# Side-chain changes in a minibinder against a Clostridium helicase C-terminal domain-containing protein

Target sequence: MIEPRTILTRLDINKCIPFVVYDYLKWSITTGRKIMIFVPKEKNIKKISSYIKEYLNNLLENKLYLYDKSDEKSISKFLNSGNAVLITDSFESFMPNMKNTDIMVYFADNSKFTYKKFVYLCGSVVRGEKDLKGEVIFLANRETEDMEKAKNITRNFNKEAWNMGLLSV

Starting binder: MNWGKKHNITDQHVKNFIDHFRPFMKGFSDEQISAFEQELKTKAKKGPMSLQDMFQLLMKFLEKNN

Predicted structure:
Amino acid sequence: MIEPRTILTRLDINKCIPFVVYDYLKWSITTGRKIMIFVPKEKNIKKISSYIKEYLNNLLENKLYLYDKSDEKSISKFLNSGNAVLITDSFESFMPNMKNTDIMVYFADNSKFTYKKFVYLCGSVVRGEKDLKGEVIFLANRETEDMEKAKNITRNFNKEAWNMGLLSV
Amino acid sequence: MNWGKKHNITDQHVKNFIDHFRPFMKGFSDEQISAFEQELKTKAKKGPMSLQDMFQLLMKFLEKNN
């Protein structure tokens, strides 16, 4: 199970998105990877996509997908793409066994994101002998009890599995 | 961590997996959880499984109540 990485930074969506987000998107696309960005609200999809298009338009031409429950074709196109970005507020957009895909939870300190949802995401990133790079990132203003609980659940699961000989480095 | 690697999963491994995720199953009856545990044990006898395979089956089980 993927142990999530927390990035604590000031998130003010009315001003900007952090440069670390732009850097991660550039890295993901240029290395041939996909990324799903989960946001708490539908309006966040529009705002974040607007900032991304302004800064990364040439890089993300025809590779940025938005899902807000009105366009299920966007999910199919994302899954069939070799490298792409999906922004969604919907957990039902999540697909098991997503290969070559990283997850970012934007506003992970929002009350919409519970520890069970975090553990769901941490278990859904595919890692195998050929893909050891999959990540789950919590992007937040502050650390929450649900974030800490999800990290502890994931870590304890991996410790038990390691002790039983069910994990490899 | 390579949690996608296949292993010969024992009945005790399945029991430990269910016990770890039992807090996620509070909306299910004991019969539903026992049936899921038996499904995992049966699949594990048919061939090697990964922890990721088991987790994906858990996600499908949890979706039945959504």

All structures and binding outcomes here were predicted by computation, and none came from an assay.

## Contacts around target Phe157, Leu166 and Gly123

Step 1 was Leu51Phe in binder helix 3, where leucine lay against target Phe157 and Leu166. Against the parent, the starting design, it was predicted to make a poorer binder. The variant could not be placed with confidence, so crowding by the ring was only a possible explanation.

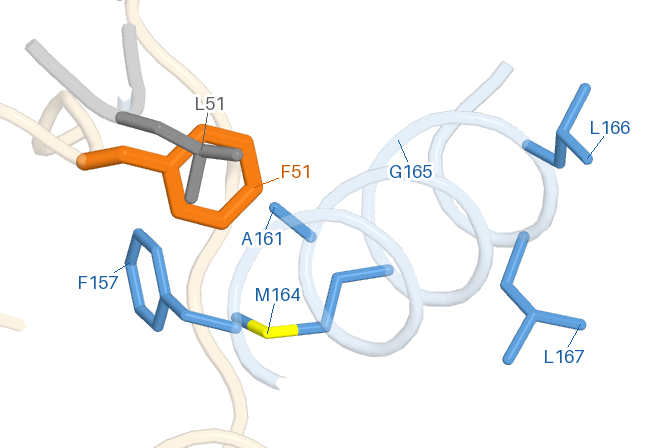
Leu51Phe near target Phe157, Ala161 and Leu166, with the old side chain gray, the new one orange and target residues blue. The close-ups each come from a single predicted structure, whose polar contacts are dashed; the description keeps to bonds found in a majority of the models.

Step 2, His7Ile, replaced a binder loop histidine that touched target Leu166 and hydrogen-bonded to its backbone. Predicted affinity fell relative to the parent. Isoleucine still touched Leu166, but its side chain cannot hydrogen-bond, which probably explained the drop. Binder Asn2 also lost its backbone bond to target Ser168.

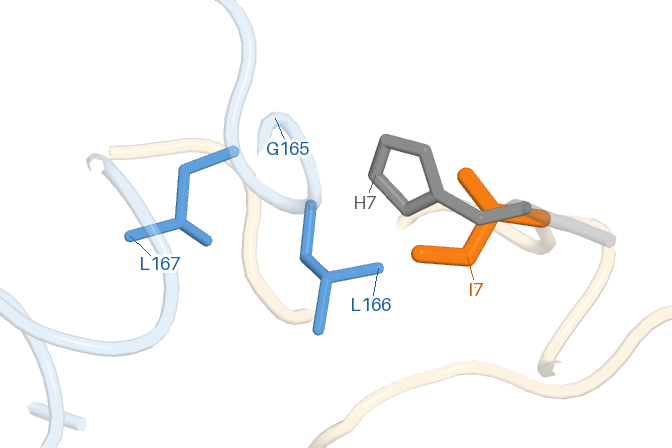
His7Ile beside target Gly165, Leu166 and Leu167.

Step 3 made Phe55Gln in binder helix 3, where the ring rested on target Met1, Tyr120 and Gly123. The computed effect on binding was strongly unfavorable. No reliable pose emerged, but a polar amide was probably a poor substitute on this largely nonpolar surface.

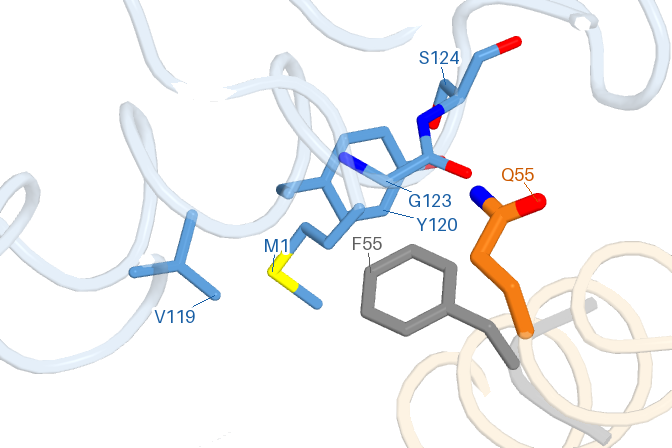
Phe55Gln laid onto the parent's pose, with target Met1, Val119, Tyr120 and Gly123.

## The region of target Tyr115 and the Leu166 loop

Step 4 was Pro23Glu in binder helix 1, where proline only grazed target Lys116. The variant was predicted to outperform the parent and took its place. Glutamate lay against target Tyr115, hydrogen-bonded to it and formed a salt bridge with Lys149. Reaching these polar partners likely helped, and removing proline may also have steadied the helix.

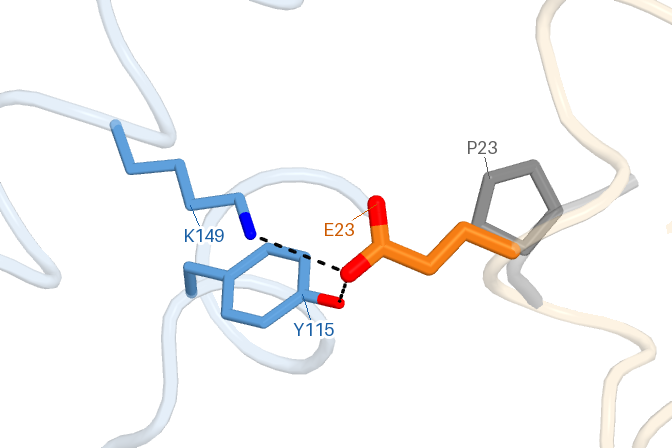
Pro23Glu with target Tyr115 and Lys149.

Step 5, Ile9Phe, changed a binder loop residue that contacted target Leu166. Against the new parent, it was predicted to give a poorer binder. The ring still met only Leu166, and binder Glu23 lost its packing on target Tyr115. The extra bulk apparently added little, though the cause of the drop was unclear.

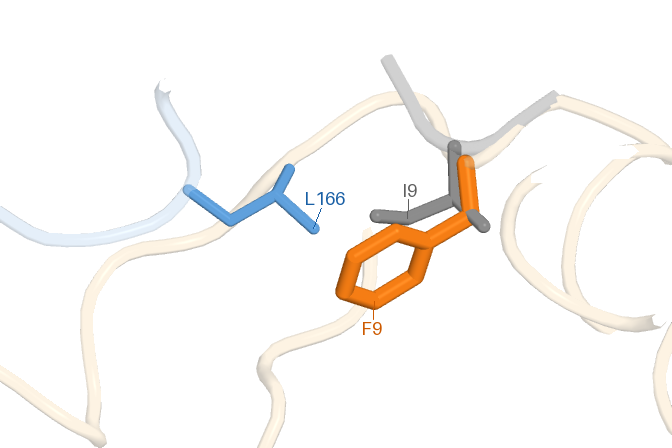
Ile9Phe beside target Leu166.

## The helix face at target Tyr115 and Tyr120

Step 6 made Met59Lys in binder helix 3, where methionine leaned on target Tyr120. Modelled affinity rose, and this variant, which also carried Glu23, became the parent. Lysine kept the Tyr120 contact and added hydrogen bonds to target Ser124 and the backbone of Met95. Its hydrocarbon stem probably stood in for methionine while its amine reached polar groups beyond.

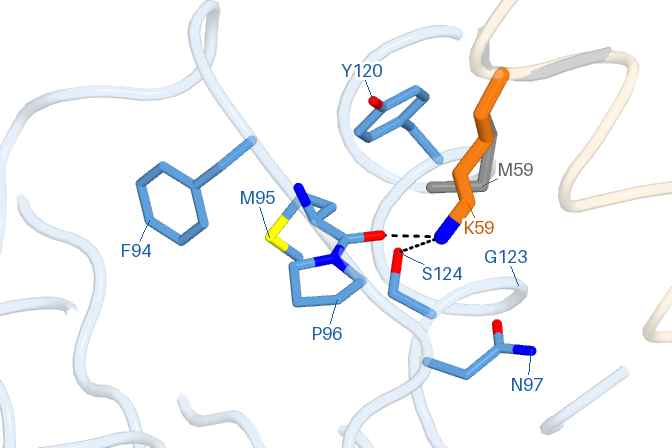
Met59Lys among target Met95, Tyr120 and Ser124.

Step 7 was Phe24Ile in binder helix 1, where the ring spanned target Tyr115, Lys116, Val119 and Ile153. The predicted effect on binding was unfavorable. Isoleucine retained Tyr115 and Lys116 but lost Val119 and Ile153, and binder Glu23 lost its hydrogen bond to Tyr115. The shorter, branched side chain seemed unable to cover the whole patch.

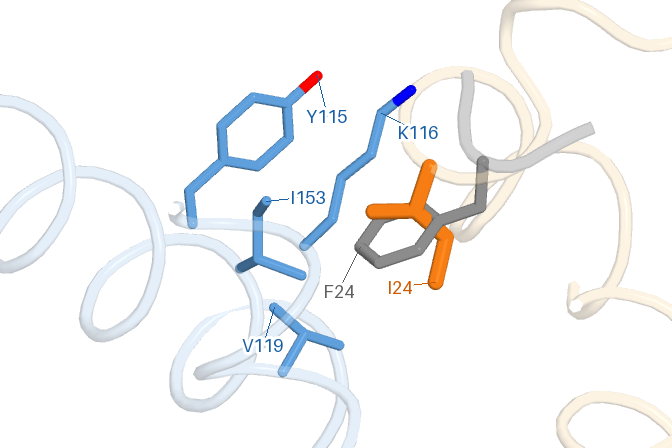
Phe24Ile with target Tyr115, Lys116, Val119 and Ile153.

## The target's C-terminal segment

Step 8 returned to Leu51Phe, now in the parent carrying Glu23 and Lys59, whose leucine touched target Phe157, Leu166 and Leu167. The variant was predicted to underperform the parent by a wide margin. The ring reached Ala161 but lost Leu167. Binder Asn2 lost its backbone bond to target Ser168, and binder Gln52 left target Val126, suggesting that the ring displaced its surroundings.

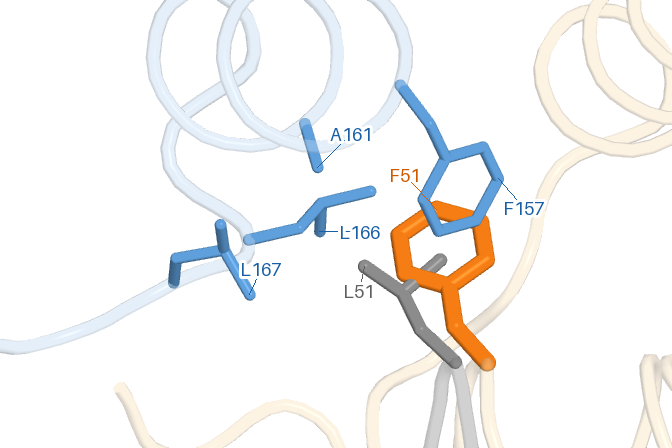
Leu51Phe among target Phe157, Ala161, Leu166 and Leu167.

Step 9, Met1Leu, changed the binder's first residue, which only brushed target Arg127, Asn158, Leu167 and Ser168. Predicted binding was essentially unchanged, and the parent was kept. Leucine settled against target Asn158, Trp162 and Leu167, but packing at a presumably mobile chain end seemed to count for little.

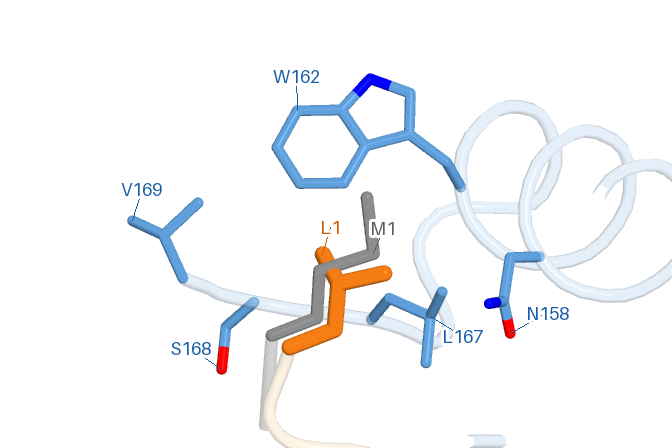
Binder Met1Leu near target Asn158, Trp162 and Leu167.

## The helix face at target Ile153 and Phe157

Step 10 made His20Val in binder helix 1. Histidine lay on target Ile153, Asn156 and Phe157 and hydrogen-bonded to the Ile153 backbone. Computed affinity fell relative to the parent. Valine touched Phe157 and Glu160 but gave up Ile153, Asn156 and the hydrogen bond, and was probably too small for the site.

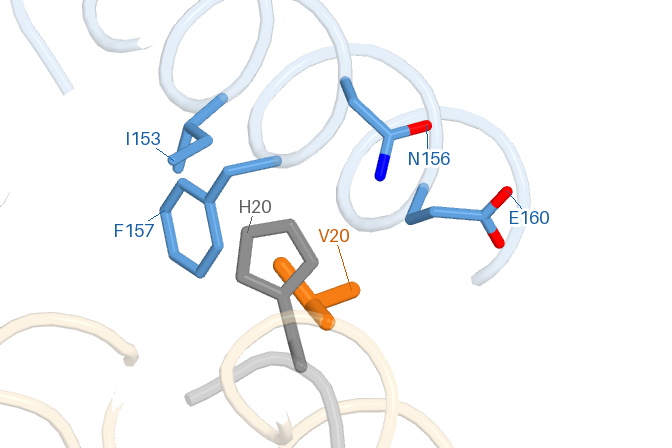
His20Val facing target Ile153, Asn156, Phe157 and Glu160.

Step 11, His20Phe, replaced the same histidine, with the same target contacts. The predicted effect was favorable, and the variant became the parent, retaining Glu23 and Lys59. Phenylalanine covered target Ile153, Asn156, Phe157 and Glu160 without the hydrogen bond. Taken with the valine result, this suggested that broad coverage by a ring mattered more than that bond.

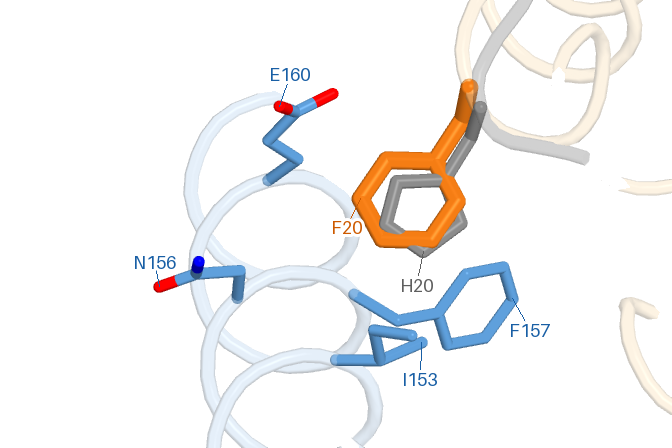
His20Phe facing target Ile153, Asn156, Phe157 and Glu160.

Step 12 was Leu51Tyr, again replacing the binder leucine that sat on target Phe157 and Leu166. The variant was predicted to underperform the new parent greatly. Tyrosine added Ala161, while binder Trp3 left target Gly123 and Phe157 for Ile2 and Arg127. As with phenylalanine, a ring appeared too bulky to fit here without disturbing other contacts.

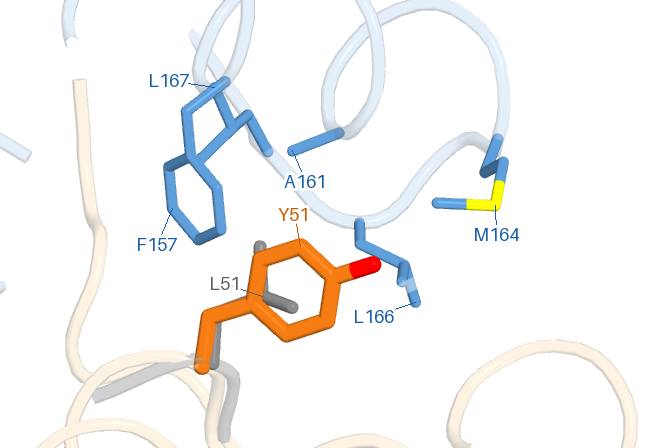
Leu51Tyr among target Phe157, Ala161 and Leu166.

## The hollow between target Met1, Gly123 and Phe157

Step 13, Trp3Val, replaced the binder loop tryptophan that packed against target Met1, Gly123 and Phe157. It was predicted to leave a poorer binder than the parent. Valine made only glancing contact with target Met1, Arg127 and Leu167, and likely left much of the space empty.

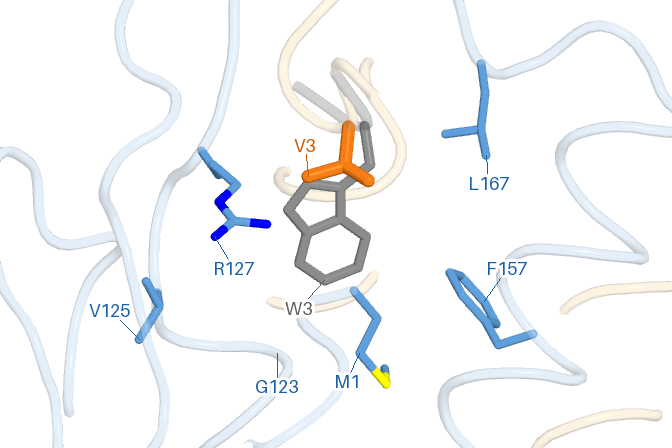
Trp3Val near target Met1, Gly123, Arg127 and Phe157.

Step 14 made Trp3Phe at the same site. Predicted affinity stayed about level, and the parent was kept. Phenylalanine lost Gly123 and Phe157 but contacted target Met1, Ile2, Arg127, Asn158 and Leu167, with a backbone hydrogen bond to Arg127. Unlike valine, it seemed large enough to find compensating contacts.

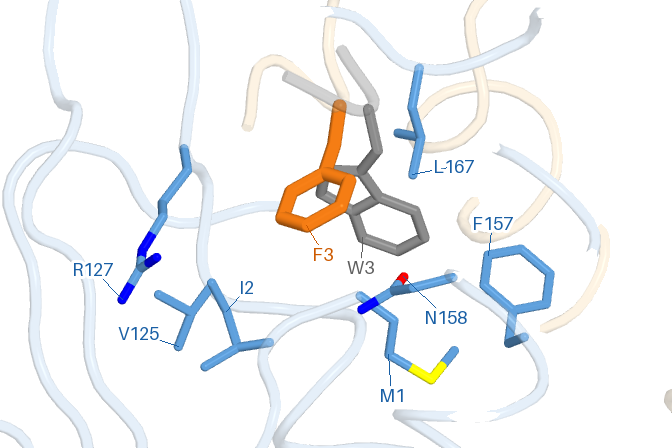
Trp3Phe among target Met1, Ile2, Arg127, Asn158 and Leu167.

## Along binder helix 1

Step 15 was Ile18Val, at a binder position with no persistent target contact. The computed effect on binding was negligible, and the change was not carried forward. Valine also stayed clear of the target, and the binder's fold apparently tolerated the loss of a methyl group.

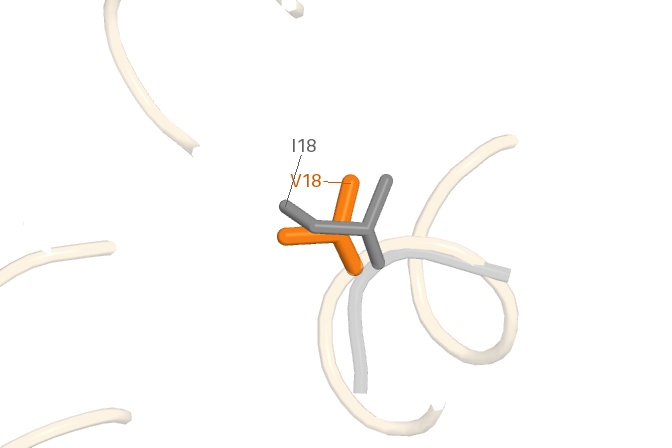
Ile18Val, with no target residue close enough to be drawn.

Step 16, Phe24Asn, replaced the binder ring lying across target Tyr115, Lys116, Val119 and Ile153. The variant was predicted to underperform the parent. Asparagine kept only Ile153, and binder Trp3 and Phe21 both lost target Phe157. As with isoleucine, incomplete coverage of the patch was the likely cause.

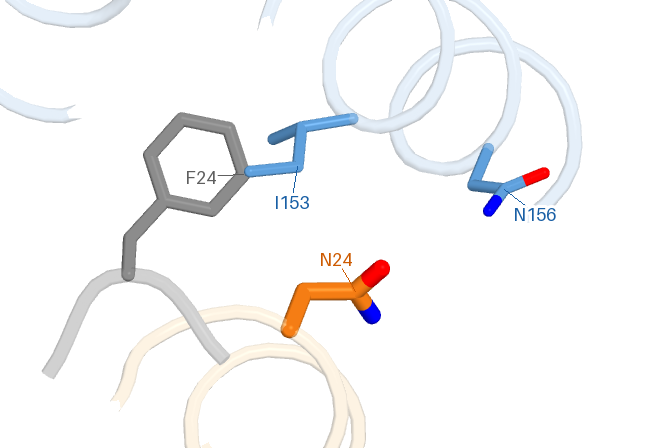
Phe24Asn near target Ile153 and Asn156, with the old binder laid onto the new pose.

## What the predictions favored at this target

The best design came from step 11 and combined His20Phe, Pro23Glu and Met59Lys. It was predicted to bind far better than the starting design, with a confidently modelled interface.

Final binder: MNWGKKHNITDQHVKNFIDFFREFMKGFSDEQISAFEQELKTKAKKGPMSLQDMFQLLKKFLEKNN

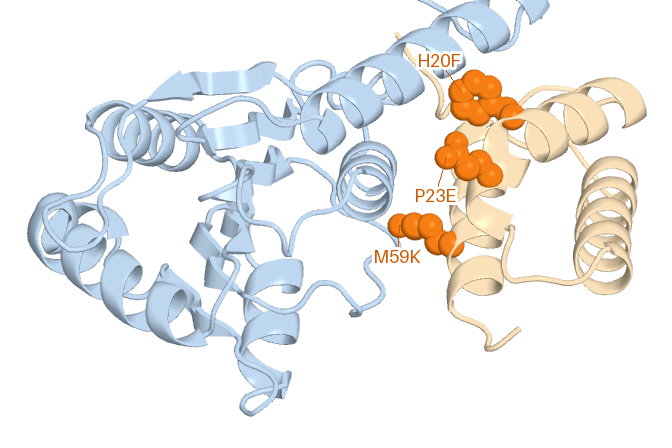
The final complex, with the target pale blue, the binder pale orange and the side chains that differ from the start as orange spheres.

The predictions favored aromatic side chains over the target's broad nonpolar surfaces: binder Phe20 on Ile153 and Phe157, Phe24 across Tyr115, Val119 and Ile153, and Phe55 on Met1, Tyr120 and Gly123. Binder position 3 accepted tryptophan or phenylalanine about equally. Beside target Leu166, the preference was for aliphatic residues at binder positions 9 and 51 and a hydrogen-bonding histidine at position 7.

Long charged side chains were favored where they could both pack and reach polar partners: binder Glu23 with target Tyr115 and Lys149, and binder Lys59 with target Tyr120, Ser124 and the Met95 backbone. Conservative changes at binder positions 1 and 18 made little predicted difference.

The predictions argued against smaller nonaromatic residues at binder positions 3, 20 and 24 and against a ring at position 9. The largest predicted losses came from glutamine at position 55 and from aromatic rings at position 51.